The target is a hydrogenase maturation protease from a bacterium of the Terrabacteria group. Its binding site combines an exposed stretch of strand and loop, a hydrophobic patch shared with neighboring helices, and a rim of charged side chains. The binder is a 124-residue nanobody.

Target sequence: MSARILVAGIGNDLLGDDGFGVTAIRRLAARGVPHDVRLHESGIAGIGLVQELLDGFEALVMLDAADRGAAPGTLHLLEVEVPDTATLSDERRRELMSDMHWTVPSLALILARALDALPPKVFILGCQPTEMGLGIGLSPAVDRAATEAVERVLALIATLSAGSGSGSLARREPVPAPAAASPSGVGR

Starting nanobody: QVQLVESGGGLVQAGGSLKVSCAASGRSLSFSSMAWFRQAPGKEREFVSGIRYKGRTYYADSVKGRFTISRDNTKNTVSLQMDSLKPEDTAVYYCAATRGFYTDVTEEPIYDYWGQGTQVTVSS

Computed backbone of the complex, before any changes:
């Protein structure tokens, strides 16, 4: 039986908490997943994710870290709706690609949609890092979050495999910015 | 660097109207979802209204029917027309924008960019 759900870990495990997604994928692999789930360690290689998506999936779940000014280790599960590039003018496509330089997962998703390879259901489970910088290993808060993320992903997988569940099991958490801390805040 | 700047706040009598606007600079936000949040003294910041990049609008129940969000991608702005204002609408109003393509625009933490806020005061 072929896999129906792709779970991809995003980020650079040489940059501290930016290794959240890759670490969570490795923990999912150690835990074991249902036969209809494929795990992919995307890292920072967006074209590799697109190549995986060409096999055809019903859902994509991405694990990624980004700084949004929330408490470290906060998880947020969001459903994603990618723009249809086939309907855009060249100018609008270039504008979209400029915005996509902010995150690698976003560029991969736009390209996958252009290649008719994007699954109909796309989710990102984001984690607030403590700090992104050179170093190996997750901070304690993000390390705990990576373990929690395994449980959140397994719960989402169970909902998606049932084929009738819609997002009522999803918990809303902040989705971090992928760039280094660029503070914009409430009450400045 | 993206900057969001609110304007149009002020003092208004109950039952009156006010329009707040948010101008973005640094980059186009035409593919971003944008929203207004507010924070009254001593309270947590709450969602007021949001607009997805395709134009679909969302409103908190407390403002539905009274407030109207709109965006102008050519001016890189989002506006909130506030009618039938009540004293409980008194708050600092914050503009926010996402970098991502999310279906749920009501959650504060999904927003990457935030403005400084503009004070709206509704007197009885």
């Amino acid at each position: 039986m072929s896999a129906r759900i792709l779970v991809a870990g995003i980020g650079n495990d040489l940059l501290g908490d930016d290794g959240f997604g890759v670490t969570a994928i490795r923990r999912l692999a150690a835990r074991g997943v249902p036969h209809d789930v494929r795990l992919h360690e995307s890292g920072i290689a967006g074209i590799g994710l697109v190549q995986e998506l060409l096999d055809g999936f019903e859902a994509l779940v991405m694990l990624d870290a980004a700084d949004r000014g929330a408490a470290p280790g906060t998880l947020h599960l969001l459903e994603v709706e990618v723009p249809d590039t086939a309907t855009l003018s060249d100018e609008r496509r270039r504008e979209l690609m400029s915005d996509m330089h902010w995150t690698v997962p976003s560029l991969a998703l736009i390209l996958a949609r252009a290649l008719d390879a994007l699954p109909p259901k796309v989710f990102i489970l984001g984690c607030q890092p403590t700090e992104m910088g050179l170093g190996i290993g997750l901070s304690p808060a993000v390390d705990r979050a990576a373990t929690e993320a395994v449980e959140r992903v397994l719960a989402l997988i169970a909902t998606l495999s049932a084929g009738s569940g819609s997002g009522s099991l999803a918990r809303r958490e902040p989705v971090p910015a992928p760039a280094a801390a660029s503070p914009s805040g409430v009450g400045r | 660097q993206v900057q969001l700047v609110e304007s149009g706040g002020g003092l208004v009598q109950a039952g009156g109207s006010l329009k707040v606007s948010c101008a973005a600079s640094g980059r186009s936000l035409s593919f971003s979802s944008m929203a207004w949040f507010r924070q009254a003294p001593g309270k947590e910041r709450e969602f007021v209204s949001g607009i997805r990049y395709k134009g679909r609008t969302y409103y908190a129940d407390s403002v539905k029917g009274r407030f109207t969000i709109s965006r102008d991608n050519t001016k890189n702005t989002v506006s909130l027309q506030m009618d039938s204002l009540k004293p409980e609408d008194t708050a600092v109003y914050y503009c926010a924008a996402t970098r991502g393509f999310y279906t749920d625009v009501t959650e504060e933490p999904i927003y990457d960019y935030w403005g400084q806020g503009t004070q709206v005061t509704v007197s009885s």

All structures and outcomes here come from calculation, and none has been tested at the bench. Residues are numbered sequentially along each chain, not by an antibody scheme.

At the start, the nanobody's CDR3 pairs its backbone with the target's Glu79 and Glu81, CDR2 offers positive charges to Glu81, and CDR1 rests on the helix carrying Arg92, Glu95 and Leu96. Each mutant is compared with the baseline, the best design up to that point.

D112I replaces a CDR3 aspartate that forms a salt bridge with the target's Arg68. The mutant is a poorer predicted binder. It has no reliable pose to inspect, but isoleucine cannot pair with a charge, which may explain the loss.

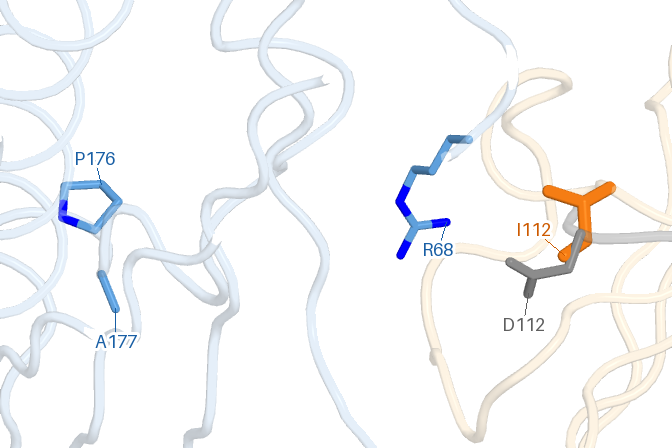
D112I near Arg68, with the old side chain in gray, the new one in orange and target residues in blue. Throughout, dashed lines are the polar contacts of just the one model drawn; the discussion ignores those that don't recur across predictions.

Y102V changes a CDR3 tyrosine that hydrogen-bonds to the target's Arg68 and lies against Leu78 and Val80. The calculation disfavors it. The docking becomes uncertain, plausibly because valine lacks both the hydroxyl and the reach of the ring.

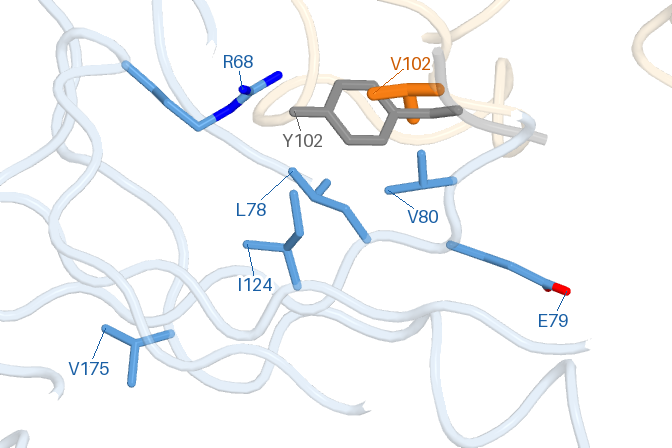
Y102V beside the target's Arg68, Leu78 and Val80.

F101Y+D104E+Y111L alters CDR3 in three places. Phe101 pairs its backbone with the target's Glu81 and nestles against Pro83, Leu96 and Ile110. The binder's Asp104 forms a salt bridge with Arg172, while its Tyr111 only grazes Arg68. The modelled interaction gets weaker. No clear pose emerges, and the mutations cannot be judged separately.

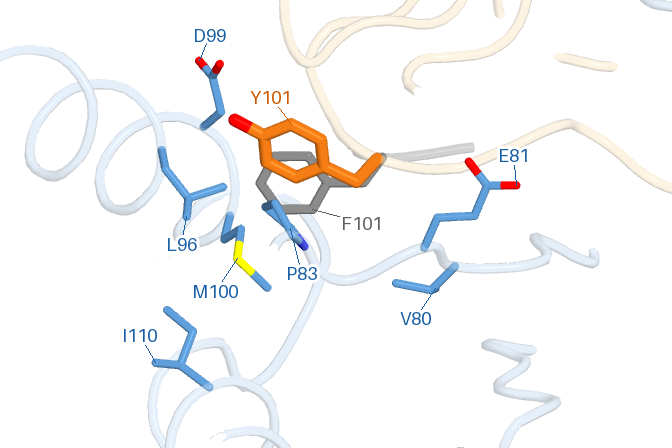
F101Y among the target's Pro83, Leu96 and Ile110.

R52I+F101Y+Y113F combines the same Phe101 mutation with changes to CDR2's Arg52, which is salt-bridged to the target's Glu81, and CDR3's Tyr113, which has no lasting contact. The result is a predicted loss, again with unsettled docking. Both mutants containing F101Y suggest that a hydroxyl may not suit the hydrophobic patch, but neither isolates it.

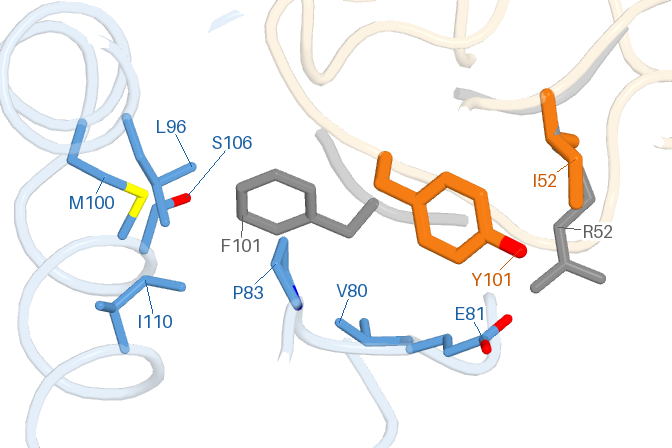
F101Y and R52I laid onto the baseline pose, near the target's Glu81, Pro83 and Leu96.

P109A replaces a CDR3 proline whose backbone hydrogen-bonds to the target's Arg68. The calculation strongly favors this mutant, and it becomes the baseline. Alanine keeps that bond and settles against Arg68 and His76, while a shift in pose brings the binder's Arg27 against the target's Asp99. Removing the rigid proline ring probably lets the loop seat more comfortably.

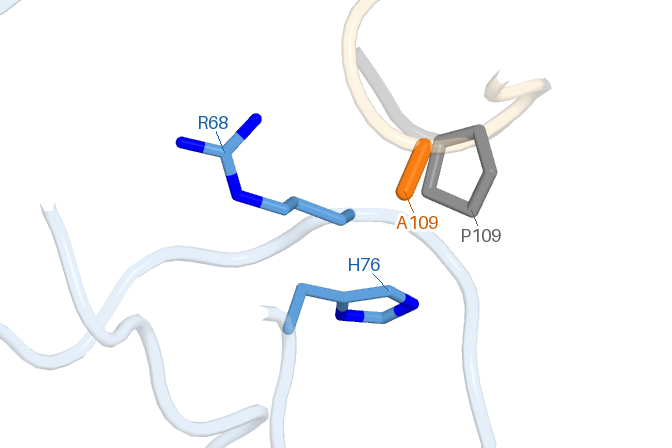
P109A with the target's Arg68 and His76, the old binder overlaid on the new pose.

R99P+G100A+T103I is built on that baseline. In CDR3, Arg99 hydrogen-bonds to the backbone of the target's His101 and touches the target's Thr103, and Gly100 brushes Trp102 and Ser106. The binder's own Thr103 pairs its backbone with Glu79. This is a far poorer predicted binder, with no dependable pose. Proline and the loss of glycine could both distort the loop, though no single mutation can be blamed.

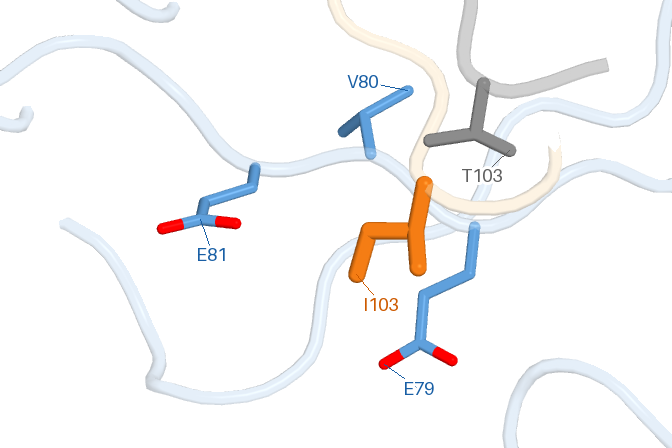
T103I alongside the target's Glu79, Val80 and Glu81.

F101W enlarges the binder ring that now contacts the target's Val82, Pro83, Leu96, Trp102 and Ile110. The modelled interaction weakens. Tryptophan keeps the backbone bond to Glu81 and reaches the target's Val80, Ser106 and Leu109, but the pose moves. The binder's Tyr102 loses its hydrogen bond to Arg68, and its Lys54 approaches the target's like-charged Arg113. In this setting, the extra packing seems to come at a price elsewhere.

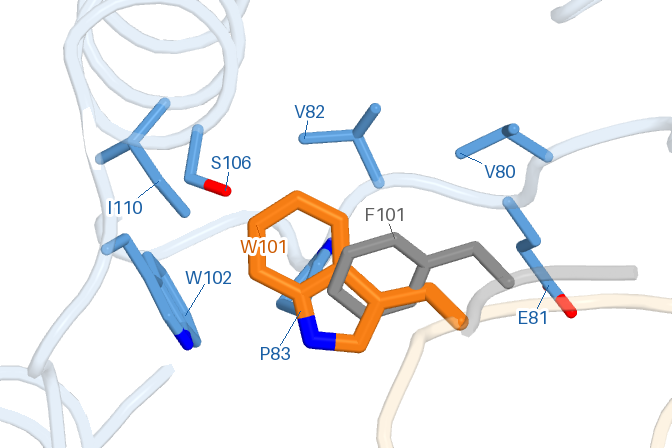
F101W amid the target's Val82, Pro83, Trp102 and Ile110, the old binder overlaid on the new pose.

E107I changes a CDR3 glutamate that, in the baseline, only skims the target's His76 and Leu78. It brings a predicted gain and is carried forward with P109A. Isoleucine packs against Leu78, although the binder's Arg27 loses its packing on Asp99 as the pose adjusts. A nonpolar side chain likely suits this leucine better than an underused charge does.

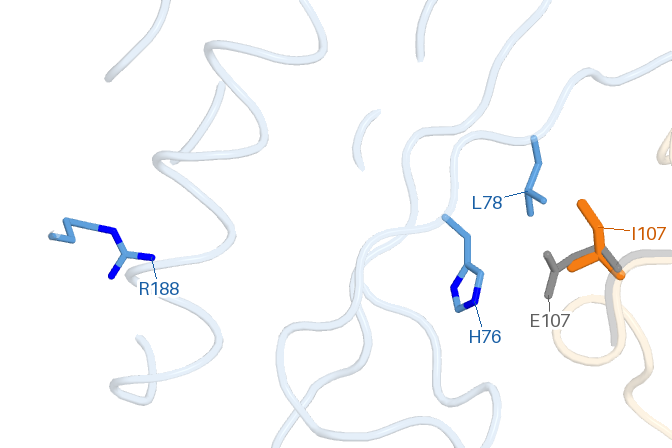
E107I next to the target's His76 and Leu78.

T103K replaces the binder threonine that lies against the target's Glu79 and pairs with its backbone. The calculation disfavors the change. Lysine keeps those contacts and adds a salt bridge to Glu79, but the pose shifts and the binder's Arg99 loses its backbone bond and packing with the target's Thr103. Here the new charge pair apparently does not make up the difference.

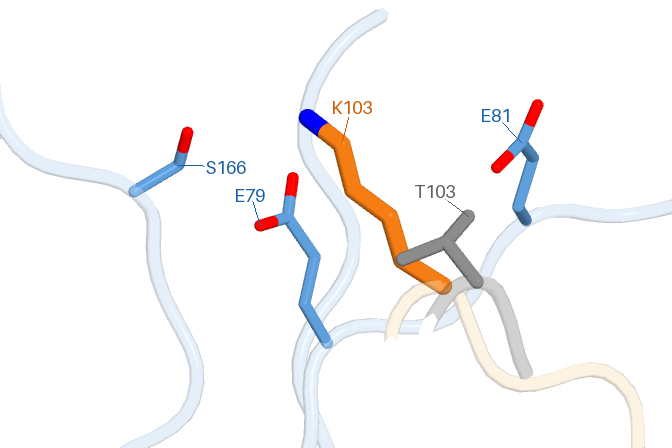
T103K near the target's Glu79 and Glu81, the old binder overlaid on the new pose.

F101L swaps the binder's ring in the hydrophobic patch around Pro83, Leu96 and Trp102 for a smaller, branched side chain. The predicted loss is large. With no trustworthy pose the reason is a guess, but leucine may be too small or the wrong shape for the space.

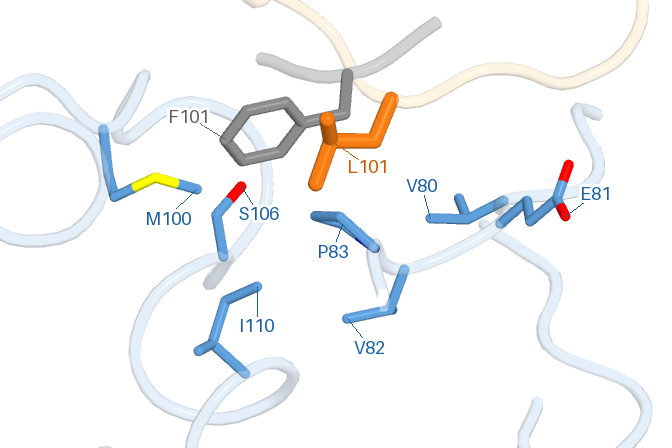
F101L by the target's Val82, Pro83 and Ile110.

F101K puts a flexible, charged side chain in place of that same ring. The modelled interaction gets much weaker, and the docking is unresolved. Burying a charge among nonpolar target residues would be costly.

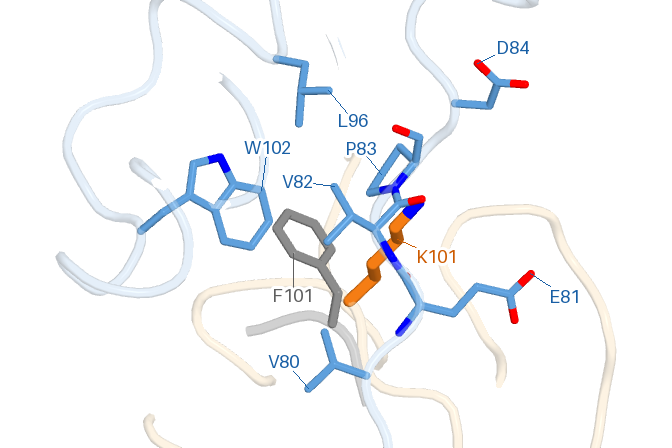
F101K laid onto the baseline pose, near the target's Pro83, Leu96 and Trp102.

R27F changes a CDR1 arginine that forms a salt bridge with the target's Asp99 and leans on His101 and Trp102. Predicted binding is essentially unchanged, so the baseline stays. Phenylalanine finds no stable contact, but the binder's Arg99 gives up its hold on the target's His101 and Thr103 to pair with Asp99. That handover may offset the loss.

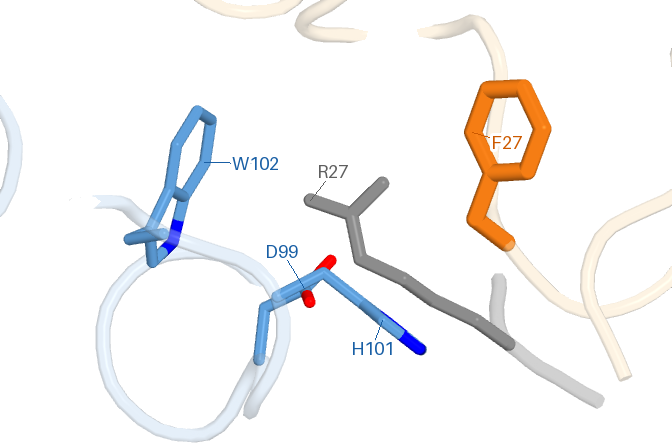
R27F near the target's Asp99, His101 and Trp102.

R52H+F101W+T103K changes the binder's arginine paired with Glu81, its ring in the hydrophobic patch and its threonine beside Glu79. This mutant is a better predicted binder, and all three mutations enter the baseline. His52 hydrogen-bonds to the target's Glu81, Trp101 extends to Val104, and Lys103 forms a salt bridge with Glu79. In the shifted pose, the binder's Arg56 also pairs with Glu81, and its Tyr53 bonds to that residue's backbone.

F101W and T103K were each disfavored alone, so their effects appear to depend on context. Histidine may allow CDR2 to rearrange and accommodate them, but R52H is never tried by itself and cannot take the credit.

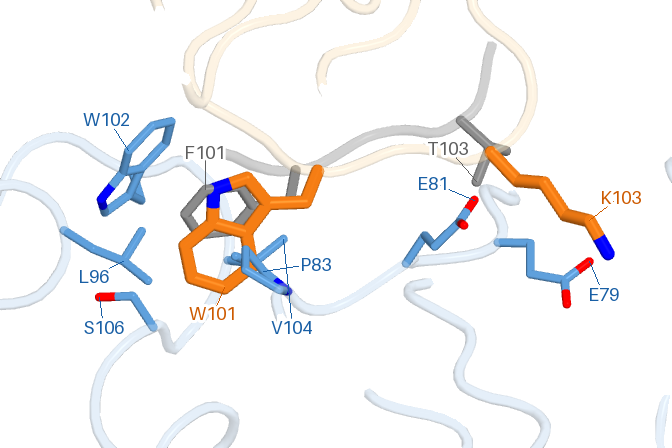
F101W and T103K with the target's Glu79, Glu81, Pro83, Trp102 and Val104.

F31D replaces a CDR1 ring that spreads across the target's Pro83, Leu88, Arg92, Glu95, Leu96 and Trp102. The outcome is a predicted loss. Aspartate hydrogen-bonds to the target's Ser89 and still touches Arg92, but CDR1 rearranges, and its Ser28 and Ser30 lose their bonds to Glu95 and Arg92. The new polar contacts probably cannot replace such broad packing.

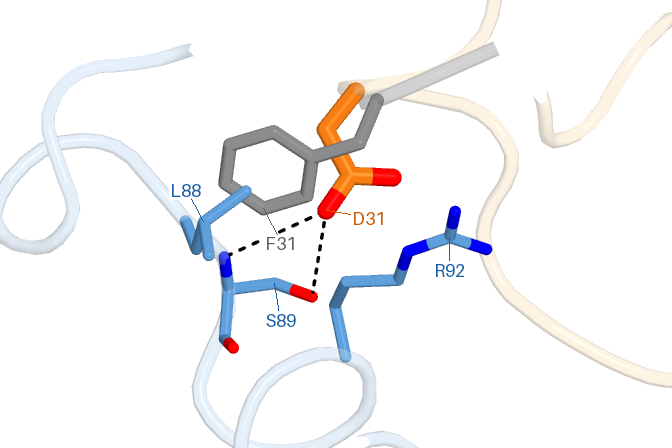
F31D near the target's Leu88, Ser89 and Arg92, the old binder overlaid on the new pose.

G100H adds a side chain to a CDR3 glycine that lightly touches the target's Trp102 and Thr103. The mutant is disfavored by the calculation. Histidine gains no consistent contact, while the binder's Trp101 leaves Leu96 and its Lys54 loses the salt bridge to Glu81. The loop may need glycine's small size or flexibility here.

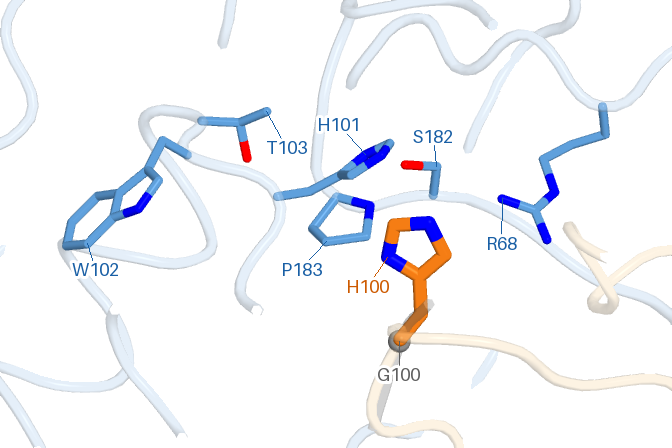
G100H near the target's His101, Trp102 and Thr103.

The best design overall carries R52H+F101W+T103K+E107I+P109A. It is a far better predicted binder than the starting nanobody, and its interface is modelled with confidence.

Final nanobody: QVQLVESGGGLVQAGGSLKVSCAASGRSLSFSSMAWFRQAPGKEREFVSGIHYKGRTYYADSVKGRFTISRDNTKNTVSLQMDSLKPEDTAVYYCAATRGWYKDVTIEAIYDYWGQGTQVTVSS

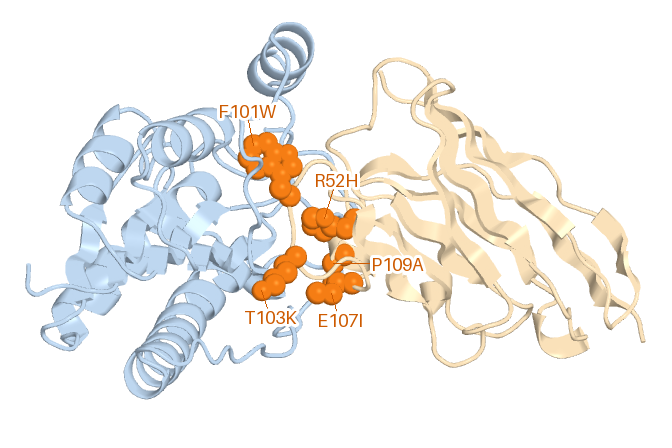
The final complex, with the target in pale blue, the binder in pale orange and the side chains that differ from the start as orange spheres.

For this target, the predictions favor an aromatic core. Binder positions 31 and 101 cover the patch around Pro83, Leu96 and Trp102, with phenylalanine at 31 and phenylalanine or, in the right company, tryptophan at 101. Tyrosine at 102 spans the target's Leu78, Val80 and Arg68. Binder positions 101 and 103 pair their backbones with Glu81 and Glu79, and the best design surrounds those acids with His52, Lys54, Arg56 and Lys103.

Elsewhere in CDR3, the calculations prefer glycine at 100, alanine over proline at 109, isoleucine over glutamate at 107 and, at least in the starting design, aspartate at 112. Position 27 looks more tolerant. The predictions argue against shrinking or charging the aromatic anchors, adding bulk at 100, and assuming that an extra salt bridge or more packing will help when it displaces neighboring contacts.